# A nanobody against a PqqD family chaperone

The target was a PqqD family peptide modification chaperone from a Myxococcales bacterium, and the binder was a 112-residue nanobody. All structures and effects described here came from computation rather than experiment.

Target sequence: MSDSPVPIPVPGSRVVSRVIDGRALLLDAGQDRIERLNDVGSFIWGLIRERRHGADALAAAVVAEFEVAEAEARADVQAFLDELEARGMVRYA

Starting nanobody: EVQLVESGGGLVQAGGSLRLSCVASGITVDRNTLAWYRQPPGNERDWVATIFRYSSIEADSVKGRFTVSRDNAKNTLYLQMNSLEPEDTATYYCWDSNNKIWGQGTLVTVSS

Backbone model:
């Protein structure tokens, strides 16, 4: 299989998630905290769980779903991914 | 110079609501990653929520009672707090992750 040269964000190895009332809830198995994403973040998280979308693909999906500018979606996705990675919710495979 | 100034704290009865404001200068709220933290008396500072341009993440401990938002025209970050409980008593801080800058904090006291 030809790998994309771009990094692919995937759920952290110990992360459990569920969608409740349209919002993704994330739990790192080693922590007592659950973190809740808003509608845009939950949409991105759904695609992260598919384990095949790089940041540009995630941004394109956000543009299509929420009708926002591409530059704004790219900035949002990258900042969101950076925060999730820092929290252990995302890793790069 | 980057500054973050919180306001809107005060004394409120349990079950009540407050809206906190964080007015930014030296940055624009729509270009920076911003967050709310709180520090209960005698405890460490706890993360409450982070907002990006369109996405956000929040601690489930506030159980959807708090909503983070921004007003780009006023360069202001908000925290809407509903159904307040005594456990929400804390000093609330605004944080700019890009510049590593804290606001001065605003005290919220929820009486039973």
């Amino acid at each position: 299989m030809s790998d994309s040269p771009v990094p692919i964000p995937v759920p952290g190895s110990r992360v459990v998630s569920r969608v409740i009332d349209g919002r993704a809830l994330l739990l790192d198995a080693g922590q007592d905290r659950i973190e809740r994403l808003n509608d845009v973040g939950s949409f991105i998280w759904g695609l992260i769980r598919e384990r095949r979308h790089g940041a540009d693909a995630l941004a394109a999906a956000v543009v299509a779903e929420f009708e926002v500018a591409e530059a704004e979606a790219r900035a949002d996705v990258q900042a969101f991914l950076d925060e999730l990675e820092a929290r252990g919710m995302v890793r790069y495979a | 110079e980057v500054q973050l100034v919180e306001s809107g704290g005060g004394l409120v009865q349990a079950g009540g609501s407050l809206r906190l404001s964080c007015v930014a200068s030296g940055i624009t709220v729509d270009r920076n990653t911003l967050a709310w933290y709180r520090q209960p008396p005698g405890n460490e500072r706890d993360w409450v929520a982070t907002i990006f341009r369109y996405s956000s993440i929040e601690a489930d401990s506030v159980k959807g009672r708090f909503t983070v938002s921004r007003d780009n025209a006023k360069n202001t970050l908000y925290l809407q707090m509903n159904s307040l409980e005594p456990e929400d008593t804390a000093t609330y801080y605004c944080w700019d992750s890009n510049n590593k800058i804290w606001g001065q904090g605003t005290l919220v006291t929820v009486s039973s």

Residues are numbered sequentially along each chain, without an antibody numbering scheme. The starting design sat on the target mainly through CDR2. Its Phe52, Arg53, Tyr54 and Ser55 faced a largely helical surface that included target Val40, Glu72, Asp76 and Phe80. Binder Ser56, Ile57, Glu58 and framework Asp60 ran alongside the target from Asn38 to Ile34, linked to it by backbone hydrogen bonds, while framework Trp47 rested against target Glu35 and Arg87.

Each round made one replacement in the incumbent, the best design up to that point.

## The CDR2 tip and its surroundings

With Y54K applied in round 1, predicted binding was greatly reduced. Binder Tyr54 had lain against target Val40, Val68, Glu72 and Asp76, with backbone hydrogen bonds to Asn38 and Asp76. Lysine might seem suited to the acidic neighbours, but the variant could not be placed reliably. Its slender chain may have been a poor substitute for the broad ring.

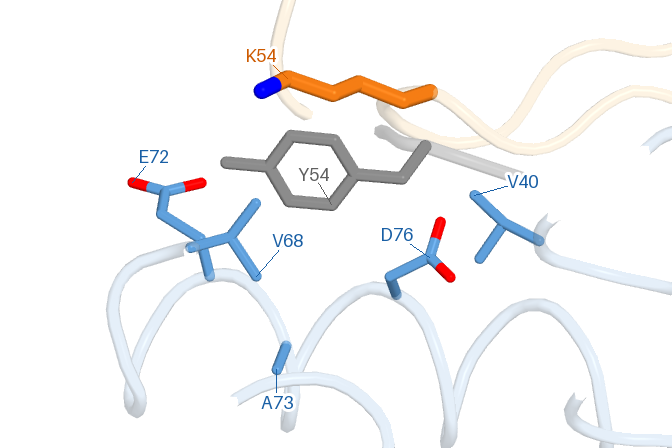
Y54K overlaid on the earlier pose near target Val40, Val68, Glu72 and Asp76, with the old side chain gray, the new one orange and target residues blue. Throughout, dashed lines are the polar contacts of just the one model drawn; the text follows the consensus of the predictions, so the two can differ.

For I57R in round 2, the prediction was weaker binding than the incumbent's. Binder Ile57 had touched target Glu35 and Leu37, and the arginine variant had no dependable pose. A long, charged side chain probably fitted badly beside the leucine, despite the nearby glutamate.

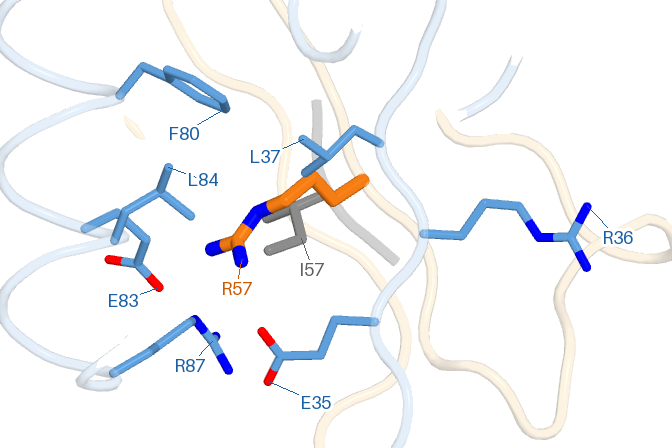
I57R overlaid on the earlier pose, with target Glu35, Leu37, Phe80 and Arg87.

Incorporating Y54T in round 3 was predicted to reduce affinity sharply. The complex was too uncertain to show new contacts, but threonine was probably too short to span the target surface that tyrosine had covered, from the valines to Glu72.

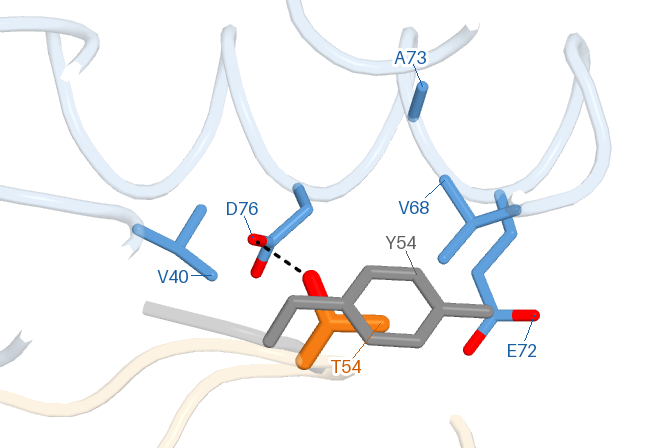
Y54T beside target Val40, Val68, Glu72 and Asp76.

In silico, S55M raised the expected affinity in round 4. Binder Ser55 had touched target Val40 and Phe80 and hydrogen-bonded to Asp76. Methionine gave up that bonding but reached further, contacting Val40, Gly41, Ile44, Asp76, Val77 and Phe80. Filling this mostly nonpolar pocket apparently outweighed losses elsewhere: a hydrogen bond from binder Ser56 to target Asn38, and binder Glu58's salt bridge to Arg23 and packing against Arg36. The Met55 design became the incumbent.

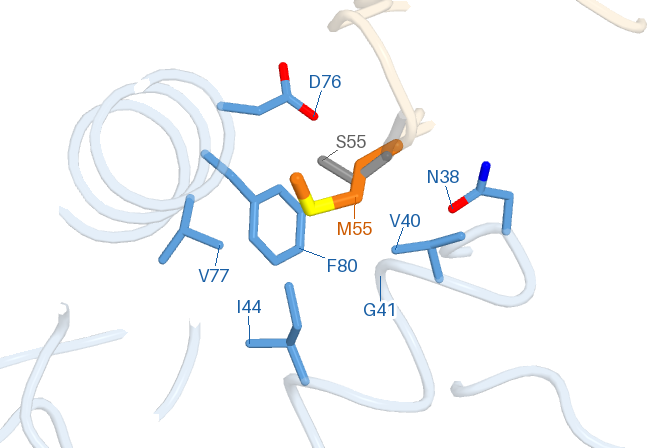
S55M among target Val40, Gly41, Ile44, Asp76, Val77 and Phe80.

## The strand edge and the Phe80 surface

With E58N applied in round 5, modelled binding was reduced. Both glutamate and asparagine at this CDR2 position made a backbone hydrogen bond with target Arg36, so the contacts did not explain the difference. Losing a negative charge near the target's arginines may have contributed.

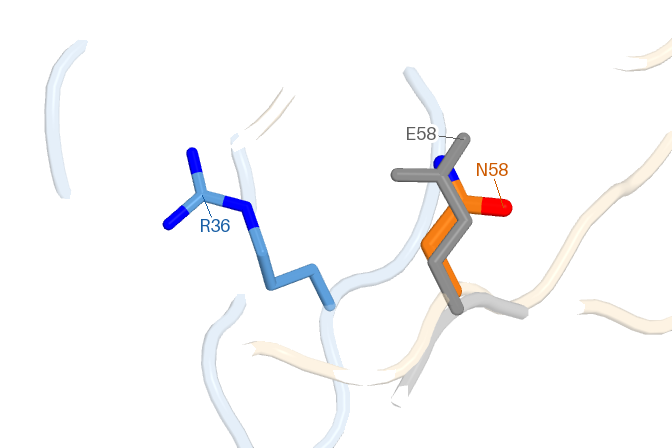
E58N beside target Arg36.

The computed verdict on I57Y in round 6 was much weaker binding. In the incumbent, binder Ile57 nestled against target Glu35, Leu37, Phe80 and Leu84. No trustworthy pose emerged with tyrosine, whose large, rigid ring may have crowded this hydrophobic niche.

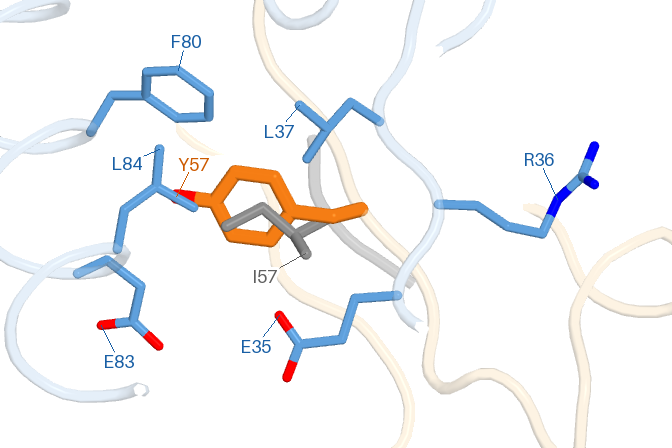
I57Y overlaid on the earlier pose, with target Glu35, Leu37, Phe80 and Leu84.

Incorporating S56R in round 7 was expected to cut affinity heavily. Binder Ser56 had sat close against target Asn38, held by hydrogen bonds involving the backbone. The variant's placement was unresolved, and arginine's bulk plausibly interfered with that close approach of the chains.

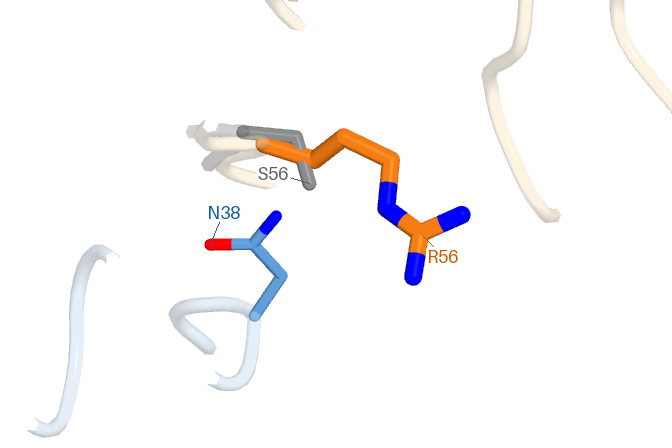
S56R overlaid on the earlier pose, next to target Asn38.

In silico, I57V lowered the expected affinity steeply in round 8, leaving no reliable pose. Valine keeps isoleucine's branching at the beta carbon but is one carbon shorter. It may have underfilled the space against target Leu37, Phe80 and Leu84.

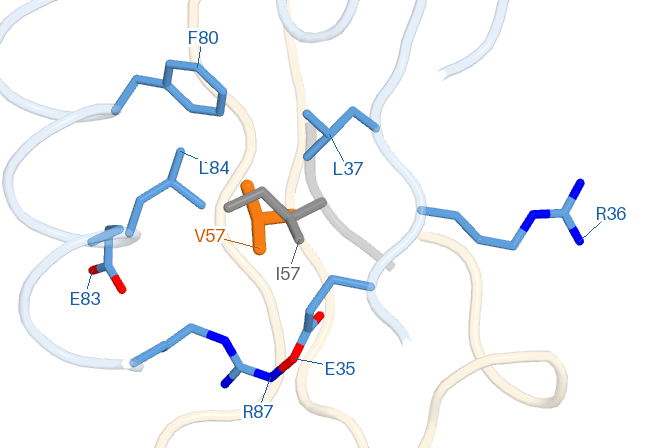
I57V with target Glu35, Leu37, Phe80 and Leu84.

With F52L applied in round 9, predicted binding fell a long way. Binder Phe52 had lain on target Ala79, Phe80 and Glu83, along one helix. The leucine variant could not be positioned with confidence. Leucine is also hydrophobic, so the flat aromatic face was probably what suited this surface.

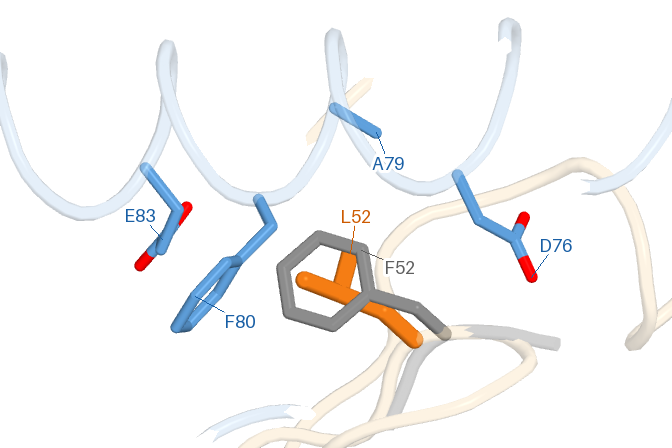
F52L with target Asp76, Ala79, Phe80 and Glu83.

For I57L in round 10, the prediction was far weaker binding than the incumbent's, and the pose was again uncertain. Leucine has the same volume as isoleucine but branches one carbon further out. Together with the arginine, tyrosine and valine results, this suggested that the niche by target Leu37 and Phe80 selected for shape as well as hydrophobicity.

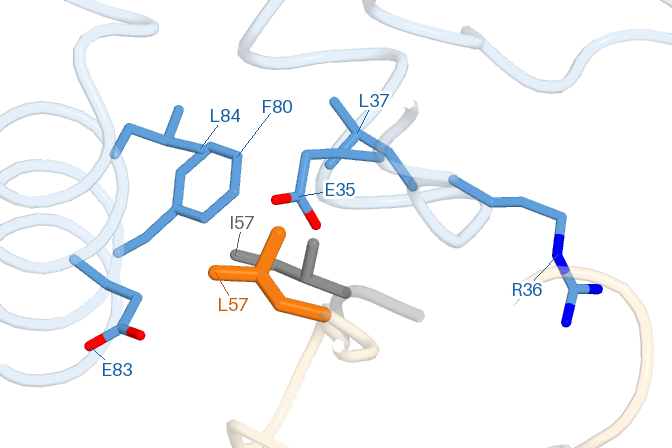
I57L with target Glu35, Leu37, Phe80 and Leu84.

Incorporating S56G in round 11 was predicted to reduce affinity. Glycine kept serine's backbone hydrogen bonding with target Asn38 but lost the packing against it. Binder Met55 gained a backbone hydrogen bond to target Asp76, and binder Asp60 gained contact with Arg36, without making up the difference. Glycine's extra flexibility may also have been a cost.

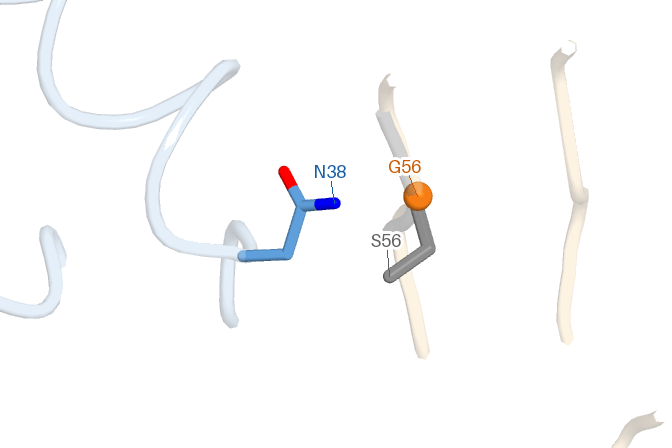
S56G beside target Asn38.

## The CDR1 rim and the CDR2 core

In silico, T33N lowered the expected affinity in round 12. This CDR1 position only grazed target Ala79, whether it held threonine or asparagine. The contacts therefore offered no explanation, although threonine might have helped support the binder's own loops.

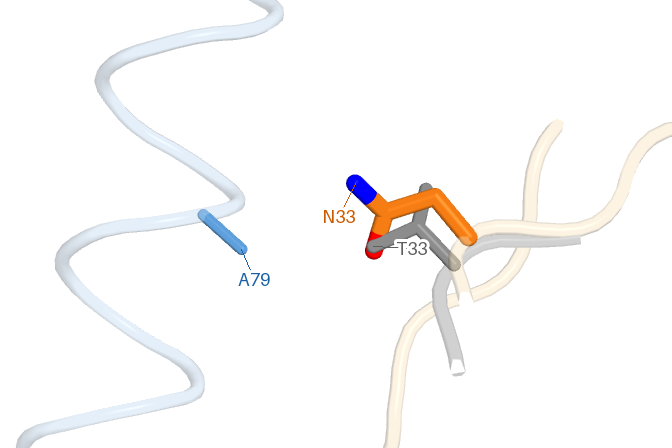
T33N near target Ala79.

With M55E applied in round 13, modelled binding was greatly reduced, and no credible pose was found. Binder Met55 had occupied the pocket lined by target Val40, Ile44, Val77 and Phe80. Glutamate there would bury a negative charge among nonpolar groups and beside Asp76, both likely penalties.

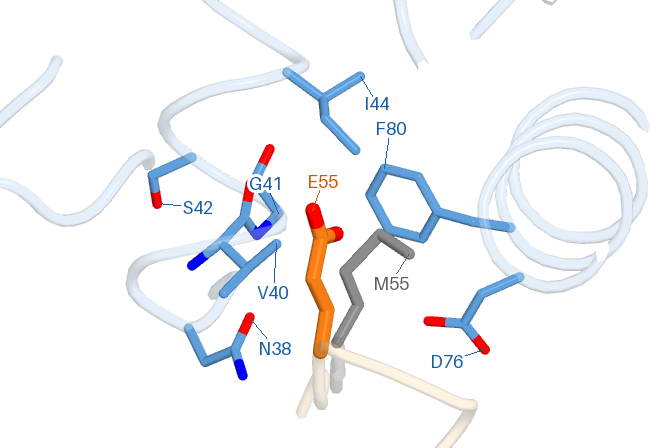
M55E overlaid on the earlier pose, with target Val40, Ile44, Asp76 and Phe80.

The computed verdict on E58S in round 14 was much weaker binding, with no settled pose. Binder Glu58 had been held to target Arg36 through its backbone, a bond serine could in principle also make. Like asparagine, however, serine removed the charge near that arginine. The contacts did not show why it fared worse still.

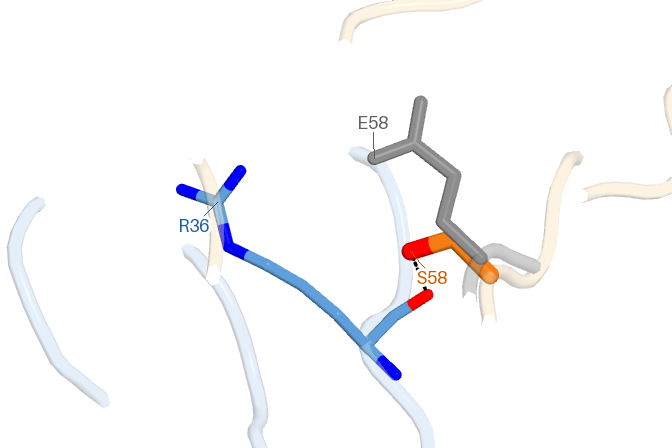
E58S beside target Arg36.

Incorporating R31T in round 15 was expected to reduce affinity severely. Binder Arg31, in CDR1, had only brushed target Glu72, yet the variant could not be placed reliably. So light a contact did not account for the result, though arginine may have supplied longer-range attraction to the acidic patch.

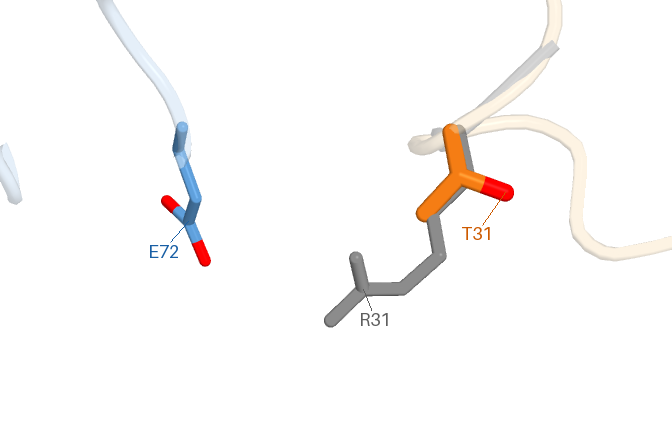
R31T overlaid on the earlier pose, near target Glu72.

In silico, M55L lowered the expected affinity sharply in round 16. Leucine still touched target Val40, Ile44, Asp76 and Phe80, and added a backbone hydrogen bond to Asp76. It no longer reached Gly41 or Val77, and binder Arg53 lost its packing against Asp76. The pocket seemed to suit methionine's long, flexible chain better than a shorter, branched one.

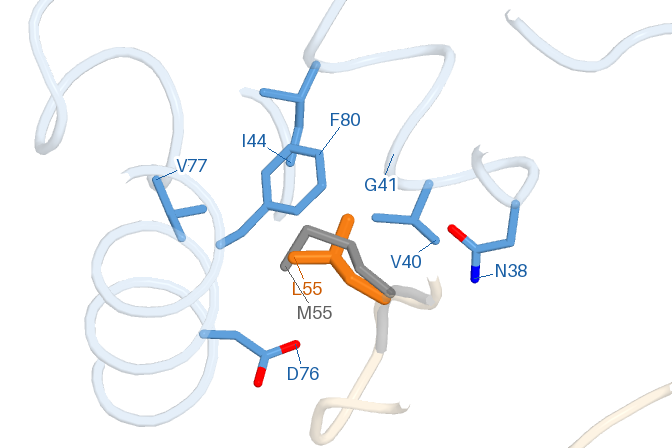
M55L among target Val40, Gly41, Ile44, Asp76, Val77 and Phe80.

With S56T applied in round 17, predicted binding was reduced. Threonine preserved serine's backbone hydrogen bonding and packing with target Asn38, so the contacts left the decline unexplained. As glycine and arginine had also done worse, serine's size may simply have been the closest fit.

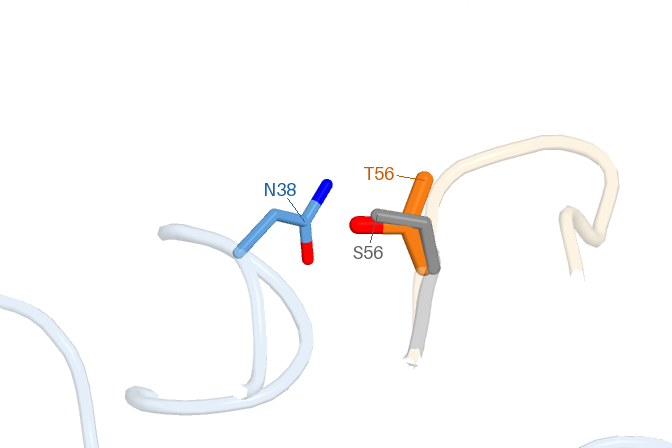
S56T beside target Asn38.

## The patch around Glu72 and Asp76

For Y54R in round 18, the prediction was far stronger binding than the incumbent's. Tyrosine had hydrogen-bonded to target Glu72 and, through backbone, to Asp76. Arginine formed salt bridges with both acids instead, while keeping contact with Val40 and Val68 and the backbone hydrogen bond to Asn38. Neighbouring binder Arg53 gained a salt bridge to Asp76 and contact with Ala75 and Ala79, giving up its packing on Glu72 and its backbone hydrogen bond to Asp76. Binder Met55 lost touch with Gly41.

Arginine's flat guanidinium group probably combined some of tyrosine's coverage with a complementary charge. Lysine's poor showing suggested that charge alone was insufficient, although it had been tested before Met55 was present. The design carrying S55M/Y54R became the incumbent.

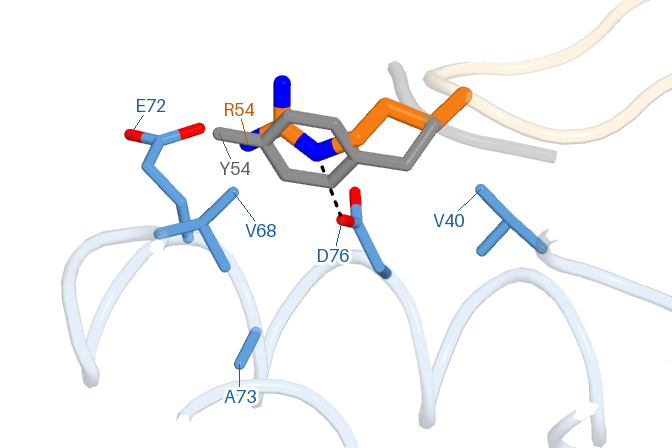
Y54R with target Val40, Val68, Glu72 and Asp76.

Incorporating R54D in round 19 was predicted to reduce affinity drastically, and the pose became unreliable. Aspartate could not replace arginine's salt bridges to target Glu72 and Asp76 and would be expected to repel both. It was probably also too short to cover the valines.

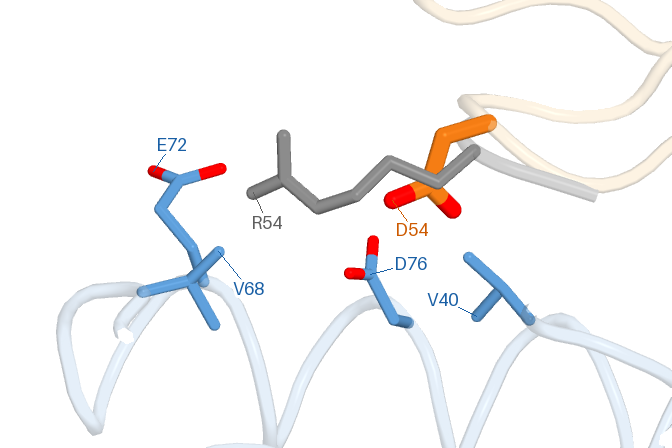
R54D overlaid on the earlier pose, with target Val40, Val68, Glu72 and Asp76.

## The whole interface

The best design overall carried S55M/Y54R. Its predicted binding was far better than that of the start, and its interface was modelled with confidence.

Final nanobody: EVQLVESGGGLVQAGGSLRLSCVASGITVDRNTLAWYRQPPGNERDWVATIFRRMSIEADSVKGRFTVSRDNAKNTLYLQMNSLEPEDTATYYCWDSNNKIWGQGTLVTVSS

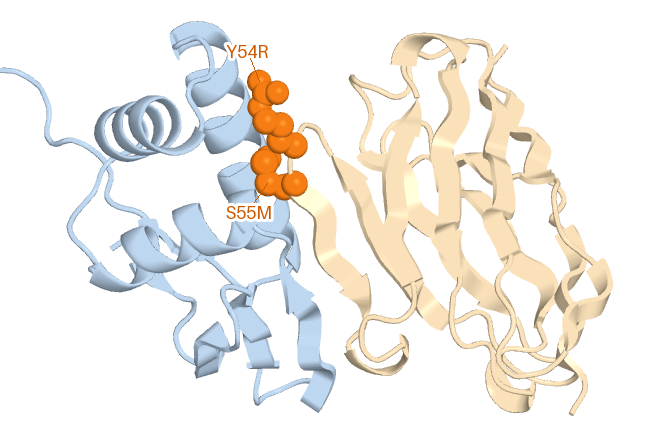
The final complex, with the target pale blue, the binder pale orange and the side chains that differ from the start as orange spheres.

The predictions favored a binder that met this target through CDR2, with arginines against the acidic patch and closely fitted nonpolar side chains beside them. Binder Arg53 and Arg54 both formed salt bridges with target Glu72 and Asp76, and position 54 seemed to need reach and a flat end as well as charge. Around target Phe80, the preferred residues were an aromatic Phe52, a flexible, unbranched Met55 against Val40, and a beta-branched Ile57 against Leu37.

Along the target's strand edge, the predictions favored a small Ser56 next to Asn38 and an acidic Glu58, which in the final model bonded to the backbone of Arg36 and formed a salt bridge with Arg23. Binder Asp60, Trp47 and Thr50 also made contacts but were never varied. In CDR1, Arg31 and Thr33 were worth keeping despite their light touch.

The predictions argued against acidic residues at binder positions 54 and 55, lysine or threonine at 54, added bulk at 56 or 57, and loss of the charge at 58. They also disfavored seemingly conservative swaps, including leucine at 52, 55 or 57 and valine at 57, which suggested that this surface asked for particular shapes and not just hydrophobic ones.